Designing a minibinder against a glyoxalase-like domain-containing protein

The site on this glyoxalase-like domain-containing protein poses a problem of mixed chemistry. Aromatic and aliphatic side chains lie among arginines and exposed backbone groups, so a binder must cover nonpolar surface while leaving polar atoms access to water or a partner. All structures here are modeled, and every effect on binding is a prediction, not a measurement.

Target sequence: MAATVQITFDAHDPGTLATFWAEVLGYELDPPPAGFDSWDEALDAWGVPEERRNDRSAVSDPDGRGPRLFFQRVPEGKTAKNRVHLDVRAAPGLQGEERMAALEERCEQLVAAGARRVRRFEPGPLDAGWIVMQDPEGNEFCLD

Starting binder, 85 residues: SIKLLHFIKTKNHSARIEVEIVKNKKTGLYKAYLYFDIDGEERSFSIKNIKTKEKAKREVVDFIRAYLEFTLVDSSNDTFEFEDD

A model of the two together, with the target as the first chain:
Amino acid sequence: MAATVQITFDAHDPGTLATFWAEVLGYELDPPPAGFDSWDEALDAWGVPEERRNDRSAVSDPDGRGPRLFFQRVPEGKTAKNRVHLDVRAAPGLQGEERMAALEERCEQLVAAGARRVRRFEPGPLDAGWIVMQDPEGNEFCLD
Amino acid sequence: SIKLLHFIKTKNHSARIEVEIVKNKKTGLYKAYLYFDIDGEERSFSIKNIKTKEKAKREVVDFIRAYLEFTLVDSSNDTFEFEDD
């Protein structure tokens, strides 16, 4: 049986980054555990001080199919290009010009949500095109 | 009753987790009692009015993982097992 995975991001601002990636993937912020109506209520009950409340965040696929994304606060900033990135399937079932138009539309939406456009790679004989982007903390990812 | 006893030891943390799930025979609803001892700091919680045994087990596991994420970073390789009495 193949292993399942969770994807972990080191982040300066886990809450903001988690909200961005929920938008990218159509994921939802994890709900608080049973017995609490909000995360603040749970964190109050658990005695978590205010300054630690943004130390962690997570988002999950509401359909339970994709991997959970977990975000943890670290003091270090990003100083170099990431060696791993996510490829976000932003135009499923589309081909050619219609596909690239869908990728461009999604790119524009994500820029409005805090991403940065980096570069478009054109379709070729053996490769579909894609768009390289960065999330709000500069982590590279692709729309394809 | 349904019980769980689990220990986690990492480089920096030691945790003991105890759970008891009981059924109220008059209402048919379950209540879970959760006890945590993390590095000597003890905390207790409960989850009330749970409709089924399987939901109670699931909610307990979700609670444990969320709590540990905020107090003890890593439970990703742990499996939480219950014993039915």
């Amino acid at each position: 049986m193949a292993a399942t995975v969770q994807i972990t991001f080191d982040a300066h601002d886990p809450g903001t980054l988690a909200t961005f990636w929920a938008e990218v993937l159509g994921y939802e912020l994890d709900p608080p555990p049973a017995g609490f109506d909000s995360w603040d209520e749970a964190l109050d009950a658990w005695g978590v001080p205010e300054e630690r409340r943004n130390d962690r965040s997570a988002v999950s696929d509401p359909d339970g199919r994709g991997p959970r994304l977990f975000f943890q606060r670290v003091p270090e900033g990003k100083t170099a290009k990431n060696r791993v990135h996510l490829d976000v399937r932003a135009a499923p079932g589309l081909q050619g010009e219609e596909r690239m138009a869908a990728l461009e539309e999604r790119c524009e939406q994500l820029v409005a949500a805090g991403a940065r456009r980096v570069r478009r790679f054109e379709p070729g004989p053996l490769d579909a095109g894609w768009i390289v982007m960065q999330d709000p903390e500069g982590n590279e990812f692709c729309l394809d | 009753s349904i019980k769980l006893l689990h220990f986690i030891k990492t480089k920096n943390h030691s945790a003991r987790i105890e759970v008891e799930i009981v059924k109220n025979k008059k209402t048919g609803l379950y209540k879970a009692y959760l006890y945590f001892d993390i590095d000597g700091e003890e905390r207790s919680f409960s989850i009330k009015n749970i409709k089924t045994k399987e939901k109670a087990k699931r909610e307990v596991v979700d609670f444990i993982r969320a709590y540990l994420e905020f107090t003890l970073v890593d439970s990703s390789n742990d499996t939480f097992e219950f014993e039915d009495d």

The binder presents its first helix and fourth strand. On the helix, F63, A66, Y67 and F70 gather around target W46, while E69 forms a salt bridge with target R68. The strand brings R43 and F45 to the target helix carrying W46. Both chains have an F70. Each candidate is made from, and compared with, the best design so far, called the incumbent.

The first candidate changes K to R at position 31 and E to H at position 69. Predicted affinity falls sharply. Binder K31, on the third strand, has no steady target contact, whereas E69 pairs with target R68 and rests against target F70. A mostly neutral histidine would be a poor partner for arginine, which may explain the loss, but the candidate cannot be placed reliably on the target and neither substitution is tested alone.

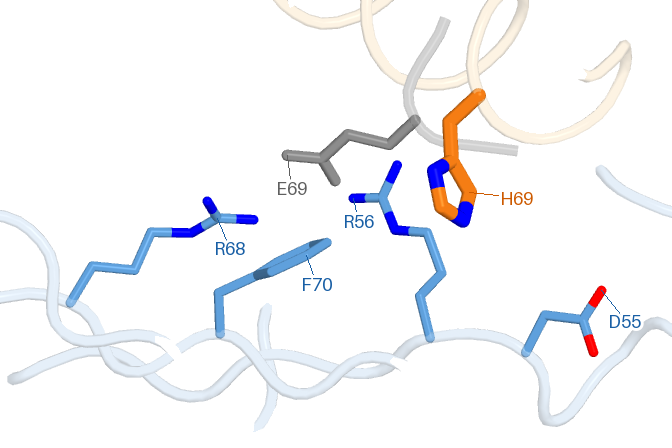
E to H at binder position 69, with the old side chain in gray, the new one in orange, and target D55, R56, R68 and F70 in blue. In every panel, a dashed line is a polar contact in that particular model; the text counts only contacts that most of the models share.

Changing F to Y at position 45 is predicted to strengthen binding. The phenylalanine on this strand lies against target W46. Tyrosine keeps that contact, also touches target A45 and hydrogen bonds to its backbone, while binder R43 gives up its own bond to A45. The hydroxyl probably helps by adding a polar anchor without sacrificing the ring. This candidate becomes the incumbent.

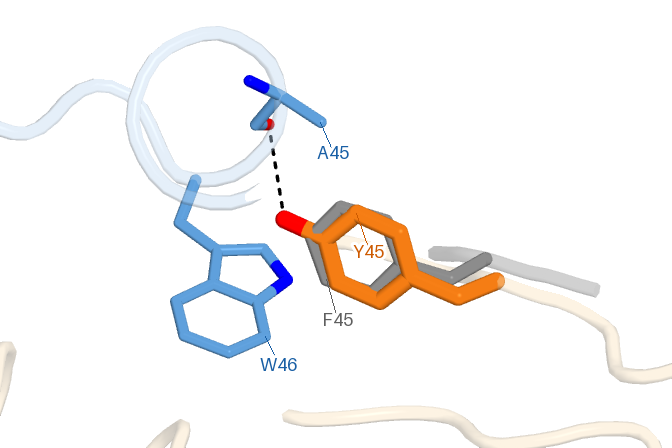
F to Y at position 45, beside target A45 and W46.

Substituting Y to L at position 45 and Y to I at position 67 is predicted to be severely damaging. In the incumbent, both tyrosines meet target W46, one from the strand and one from the helix. The aliphatic replacements offer neither flat rings nor a hydroxyl for the backbone of target A45. No dependable bound arrangement emerges, and the loss cannot be divided between the two positions.

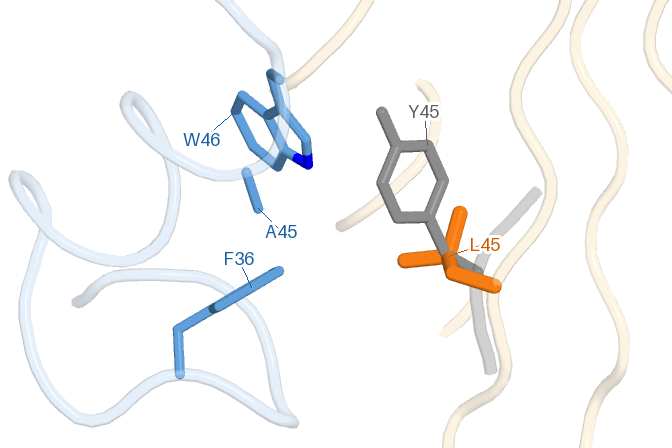
Y to L at position 45, with the candidate laid onto the earlier design's pose near target F36, A45 and W46.

With F to Y at position 70, predicted affinity falls. Binder F70 sits among target W39, L43, V48, R53 and R56, and its backbone hydrogen bonds to target R52. Tyrosine reaches target W46 and bonds to the backbone of R56, but loses V48, R53 and the bond to R52. Accommodating the hydroxyl seems to reseat the ring, at a cost that the new hydrogen bond does not repay.

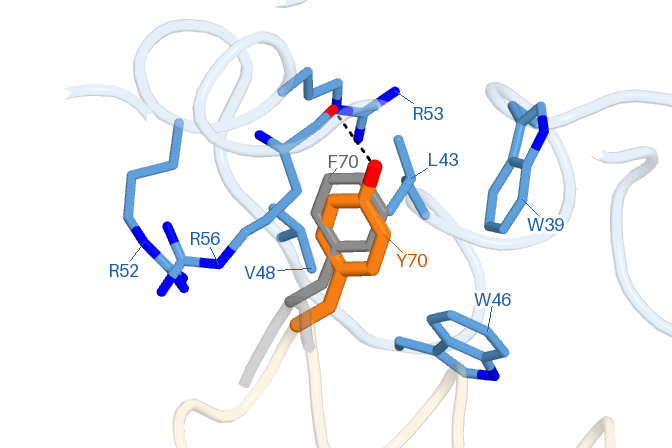
F to Y at position 70, among target W39, L43, W46, V48 and R56.

The next candidate combines I to V at position 38 with L to G at position 72, and is predicted to weaken binding. Position 38, on the third strand, has no steady target contact with either side chain. Position 72, in a loop after the helix, goes from no steady contact to grazing target R56. Nearby, binder F70 trades target V48 and R53 for W46, which suggests an indirect effect.

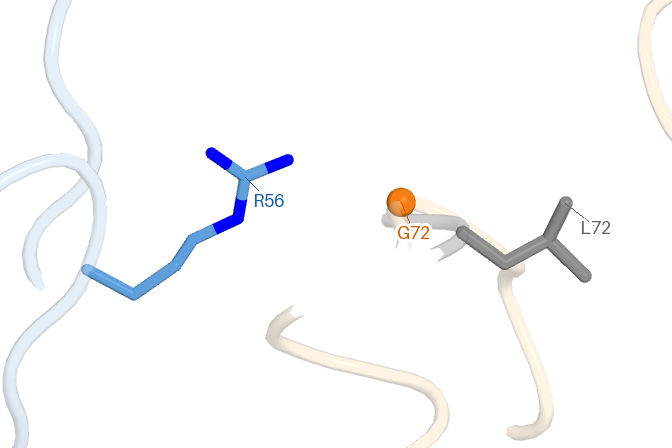
L to G at position 72, near target R56.

A substitution of T to Q at position 71 is predicted to be damaging. Threonine, at the end of the binder helix, only brushes target R52, while the longer glutamine hydrogen bonds to the backbone of target W46. Binder F70 also gains target W46 but loses R53, and binder A66 loses target W39. The new bond may come at the expense of the helix's overall fit.

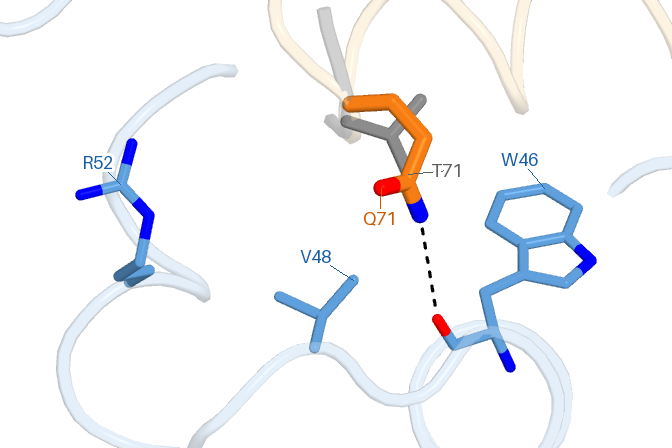
T to Q at position 71, with target W46, V48 and R52.

When L to G at position 72 is made alone, predicted affinity falls. Glycine again makes only glancing contact with target R56, while binder A66 loses target W39 and binder F70 exchanges target V48 for W46. The loop substitution is therefore unfavorable here even without the valine at position 38. Its added flexibility may unsettle the way this incumbent seats its helix.

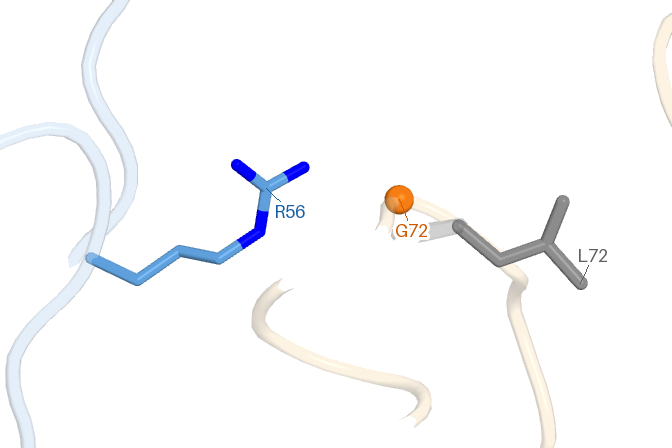
L to G at position 72 as a single substitution, with target R56.

Changing E to Y at position 59 is predicted to be tolerated, with no clear gain. Both side chains reach from the binder helix to target A34, in a loop. That small contact apparently depends little on charge or aromatic character, and the incumbent keeps E59.

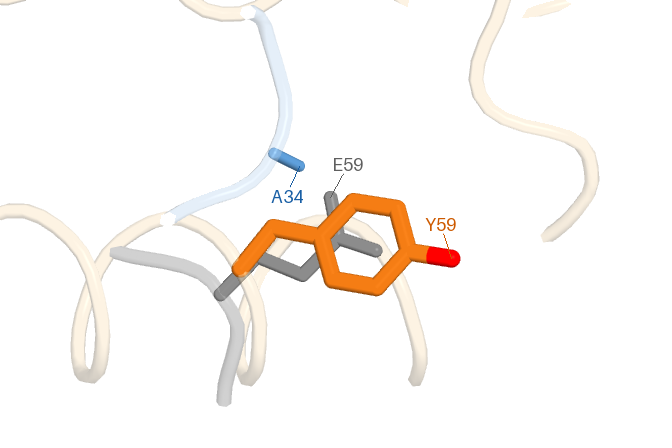
E to Y at position 59, beside target A34.

Another candidate pairs R to T at position 43 with F to N at position 63, and predicted affinity rises. On the strand, arginine's hydrogen bond to the backbone of target W46 gives way to threonine resting against that residue. On the helix, phenylalanine's contacts with target P33, F36 and W46 give way to an asparagine hydrogen bond to the backbone of target A34.

The binder also shifts on the target. Its Y45 and I47 now reach target F36, and Y45 hydrogen bonds to target W46 in place of A45. Removing the bulky ring may let the strand approach F36, although neither substitution can be credited separately. Both pass into the new incumbent.

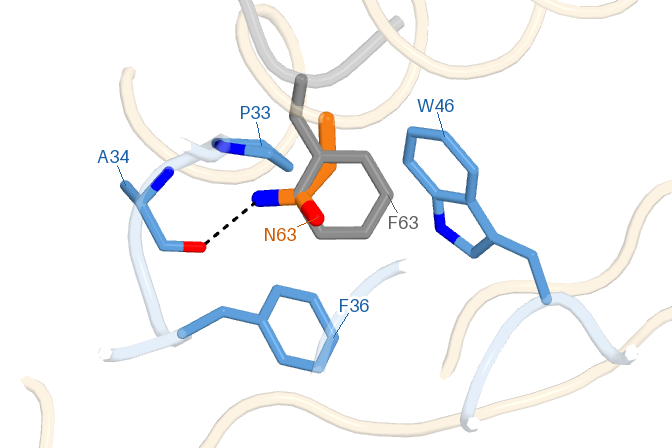
F to N at position 63, with target P33, A34, F36 and W46.

Together, E to A at position 69 and F to K at position 70 are predicted to weaken binding greatly. Alanine cannot keep the salt bridge to target R68. Lysine puts a positive charge where a ring lay among target L43, W46, V48 and R56, an environment that is nonpolar or already positive. Either change could be costly, but the modeled placement is too uncertain to show what happens.

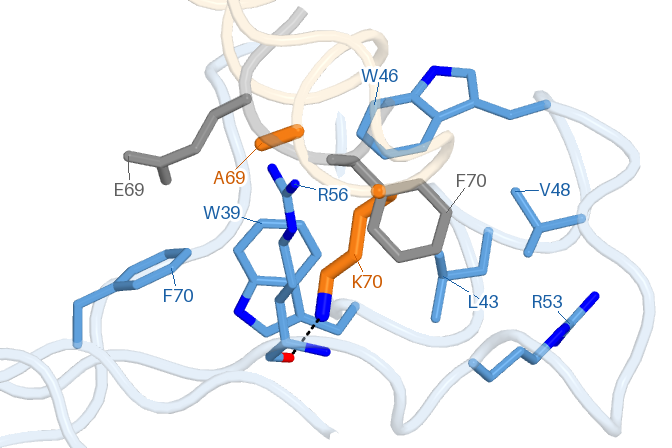
F to K at position 70 and E to A at position 69, near target L43, W46, V48, R56 and F70.

Reverting Y to F at position 45 leaves predicted affinity essentially unchanged. Phenylalanine loses the hydrogen bond to target W46 but still meets F36, A45 and W46. In the shifted pose the ring appears to do most of the work, although the hydroxyl helped in the earlier one. Y45 stays in the incumbent.

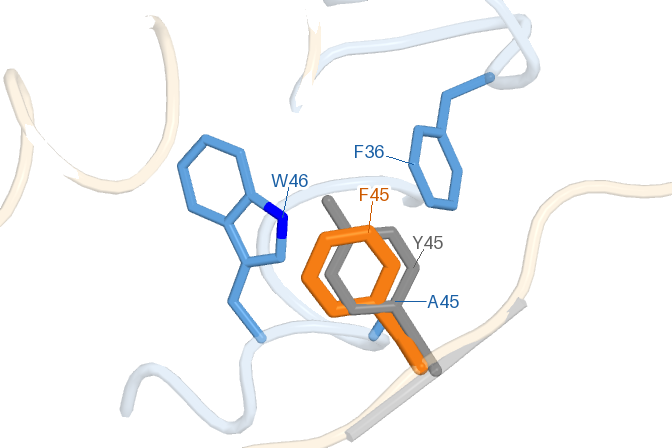
Y to F at position 45, against target F36, A45 and W46.

Made on the present incumbent, L to G at position 72 is predicted to be advantageous. Leucine now lies against target R56, which it did not steadily touch before the shift. Glycine nearly withdraws that contact, and the backbone hydrogen bond from binder F70 to target R56 disappears. Lost contacts do not explain a gain, though relief of crowding or loop strain in the new pose might. A substitution that was unfavorable in one background is thus carried forward in another.

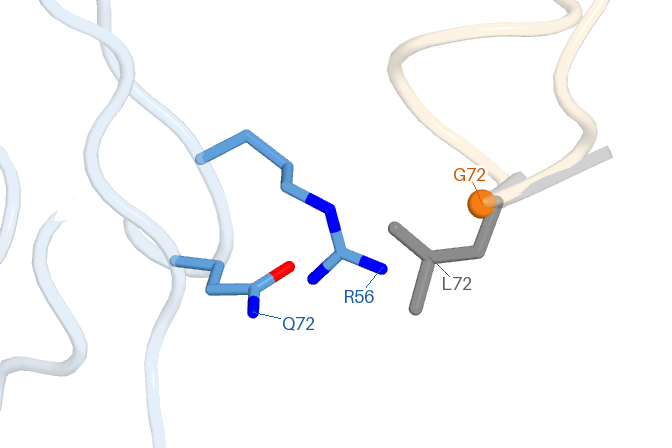
L to G at position 72, with target R56 and Q72.

With N to Y at position 63, predicted affinity falls steeply. The compact asparagine hydrogen bonds to the backbone of target A34, whereas the tyrosine candidate has no trustworthy bound position. Phenylalanine fitted here in the earlier pose, so a plausible reading is that the shifted interface no longer has room for a large ring.

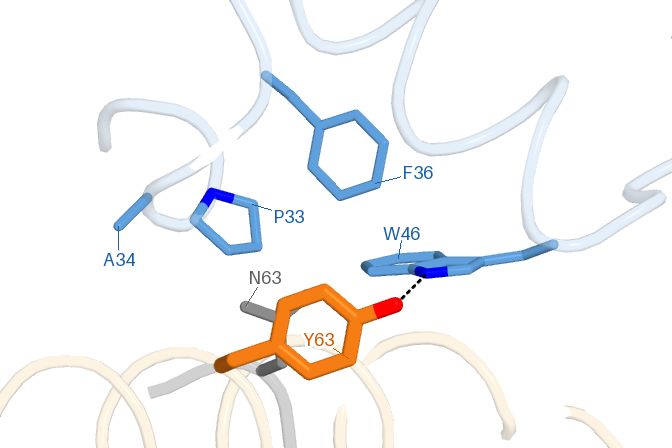
N to Y at position 63, near target P33, A34, F36 and W46.

Substituting I to L at position 47 is predicted to be neutral. Either side chain extends from the binder strand to target F36, suggesting that nonpolar bulk matters more here than the position of the branch. The incumbent retains I47.

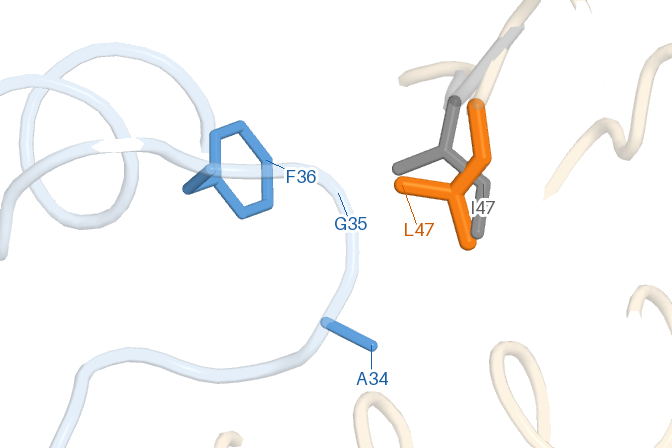
I to L at position 47, beside target A34, G35 and F36.

A change of F to W at position 70 is predicted to be tolerated. Tryptophan preserves the contacts with target L43, W46, V48 and R56 and adds R53. The pocket seems able to accept a larger aromatic face without rewarding it, so the binder keeps F70.

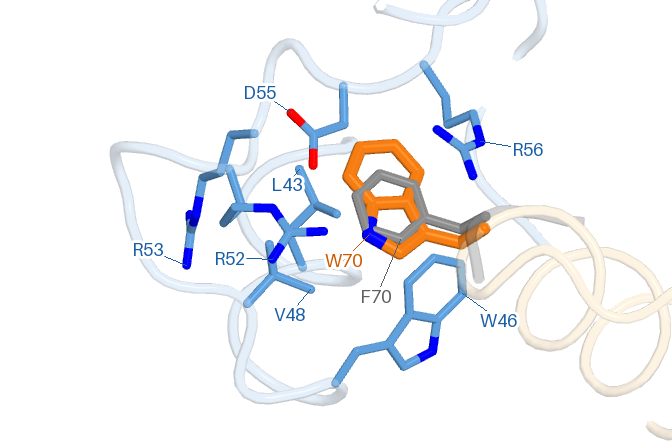
F to W at position 70, among target L43, W46, V48, R53 and R56.

For Y to M at position 67, predicted affinity holds about level. Methionine lies against target W46 as tyrosine does, and its flexible, sulfur-containing side chain is a reasonable partner for an indole. A ring appears unnecessary at this helix position, but Y67 remains in the incumbent.

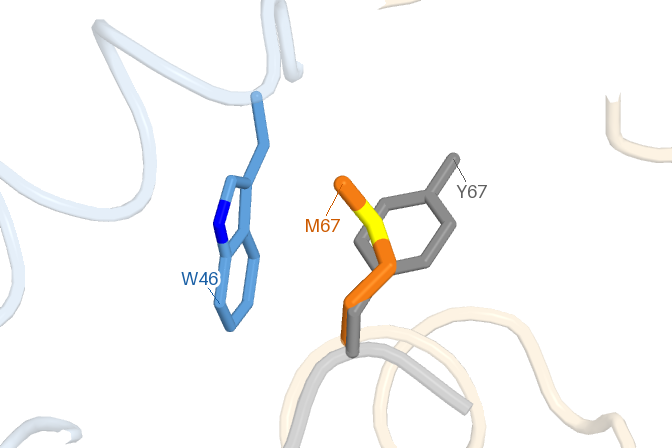
Y to M at position 67, against target W46.

Changing F to I at position 70 is predicted to be highly damaging. Isoleucine still meets target L43 and W46 and gains a backbone hydrogen bond to R56, but no longer lies against V48 or R56. Binder Y45 also loses target A45. A short, branched side chain apparently cannot span the pocket as phenylalanine and tryptophan do, however hydrophobic it is.

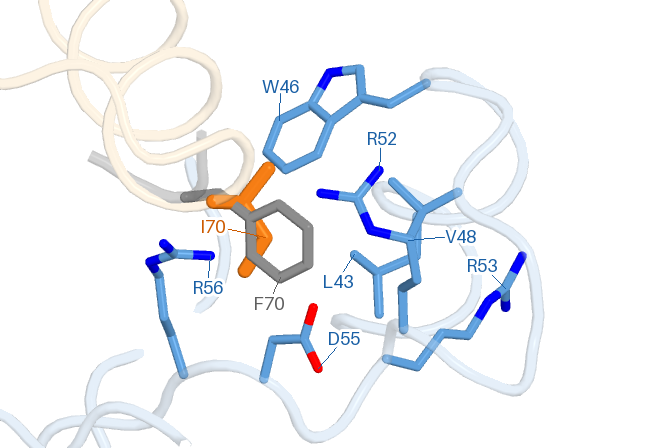
F to I at position 70, with target L43, W46, V48 and R56.

The substitution I to K at position 47 is predicted to weaken binding. Lysine gives up the contact with target F36 and hydrogen bonds to the backbone of target A34. Since leucine keeps the F36 contact and is tolerated, the likely cost is the loss of nonpolar cover for that ring.

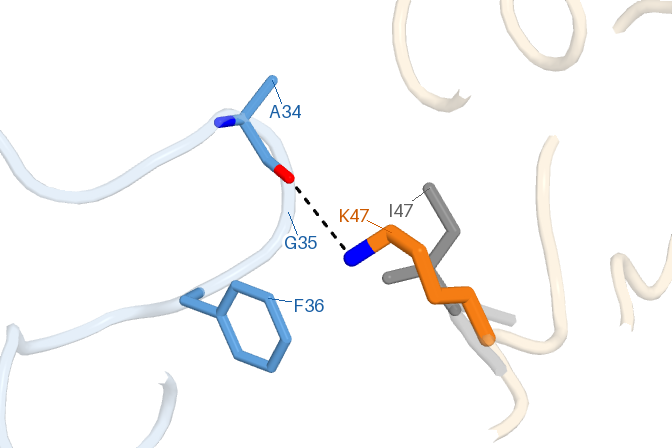
I to K at position 47, near target A34, G35 and F36.

The best design of the series carries R to T at position 43, F to Y at position 45, F to N at position 63 and L to G at position 72. Its predicted binding is far stronger than that of the start, and its interface is modeled with confidence.

Final sequence: SIKLLHFIKTKNHSARIEVEIVKNKKTGLYKAYLYFDIDGEETSYSIKNIKTKEKAKREVVDNIRAYLEFTGVDSSNDTFEFEDD

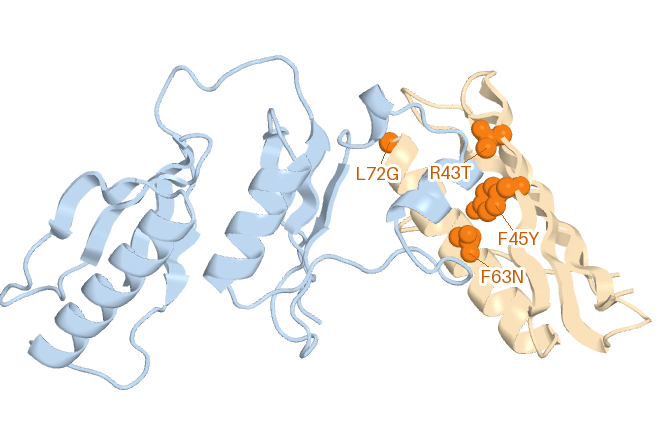
The whole final complex, with the target in pale blue, the binder in pale orange and the side chains that differ from the start as orange spheres.

The predictions favor a binder that surrounds target W46 and covers target F36. Binder T43, Y45, A66, Y67 and F70 enclose the tryptophan, while Y45 and I47 meet the phenylalanine. In the final pose, position 45 accepts Y or F, position 47 accepts I or L, and position 67 accepts Y or M. Position 70 favors a broad aromatic side chain, F or W, that reaches target L43, V48 and R56. Around this core, binder D62 and N63 hydrogen bond to the backbone of target A34, and binder E69 pairs with target R68, although the value of that salt bridge is never isolated. Glycine at position 72 is favored only once T43 and N63 are present.

The predictions argue against isoleucine or tyrosine at binder position 70, lysine at 47, glutamine at 71, tyrosine at 63 in the shifted pose, and replacing the rings at 45 and 67 together with branched aliphatic side chains. They also suggest that a new hydrogen bond is a poor exchange when it disturbs the nonpolar contacts made by positions 47 and 70.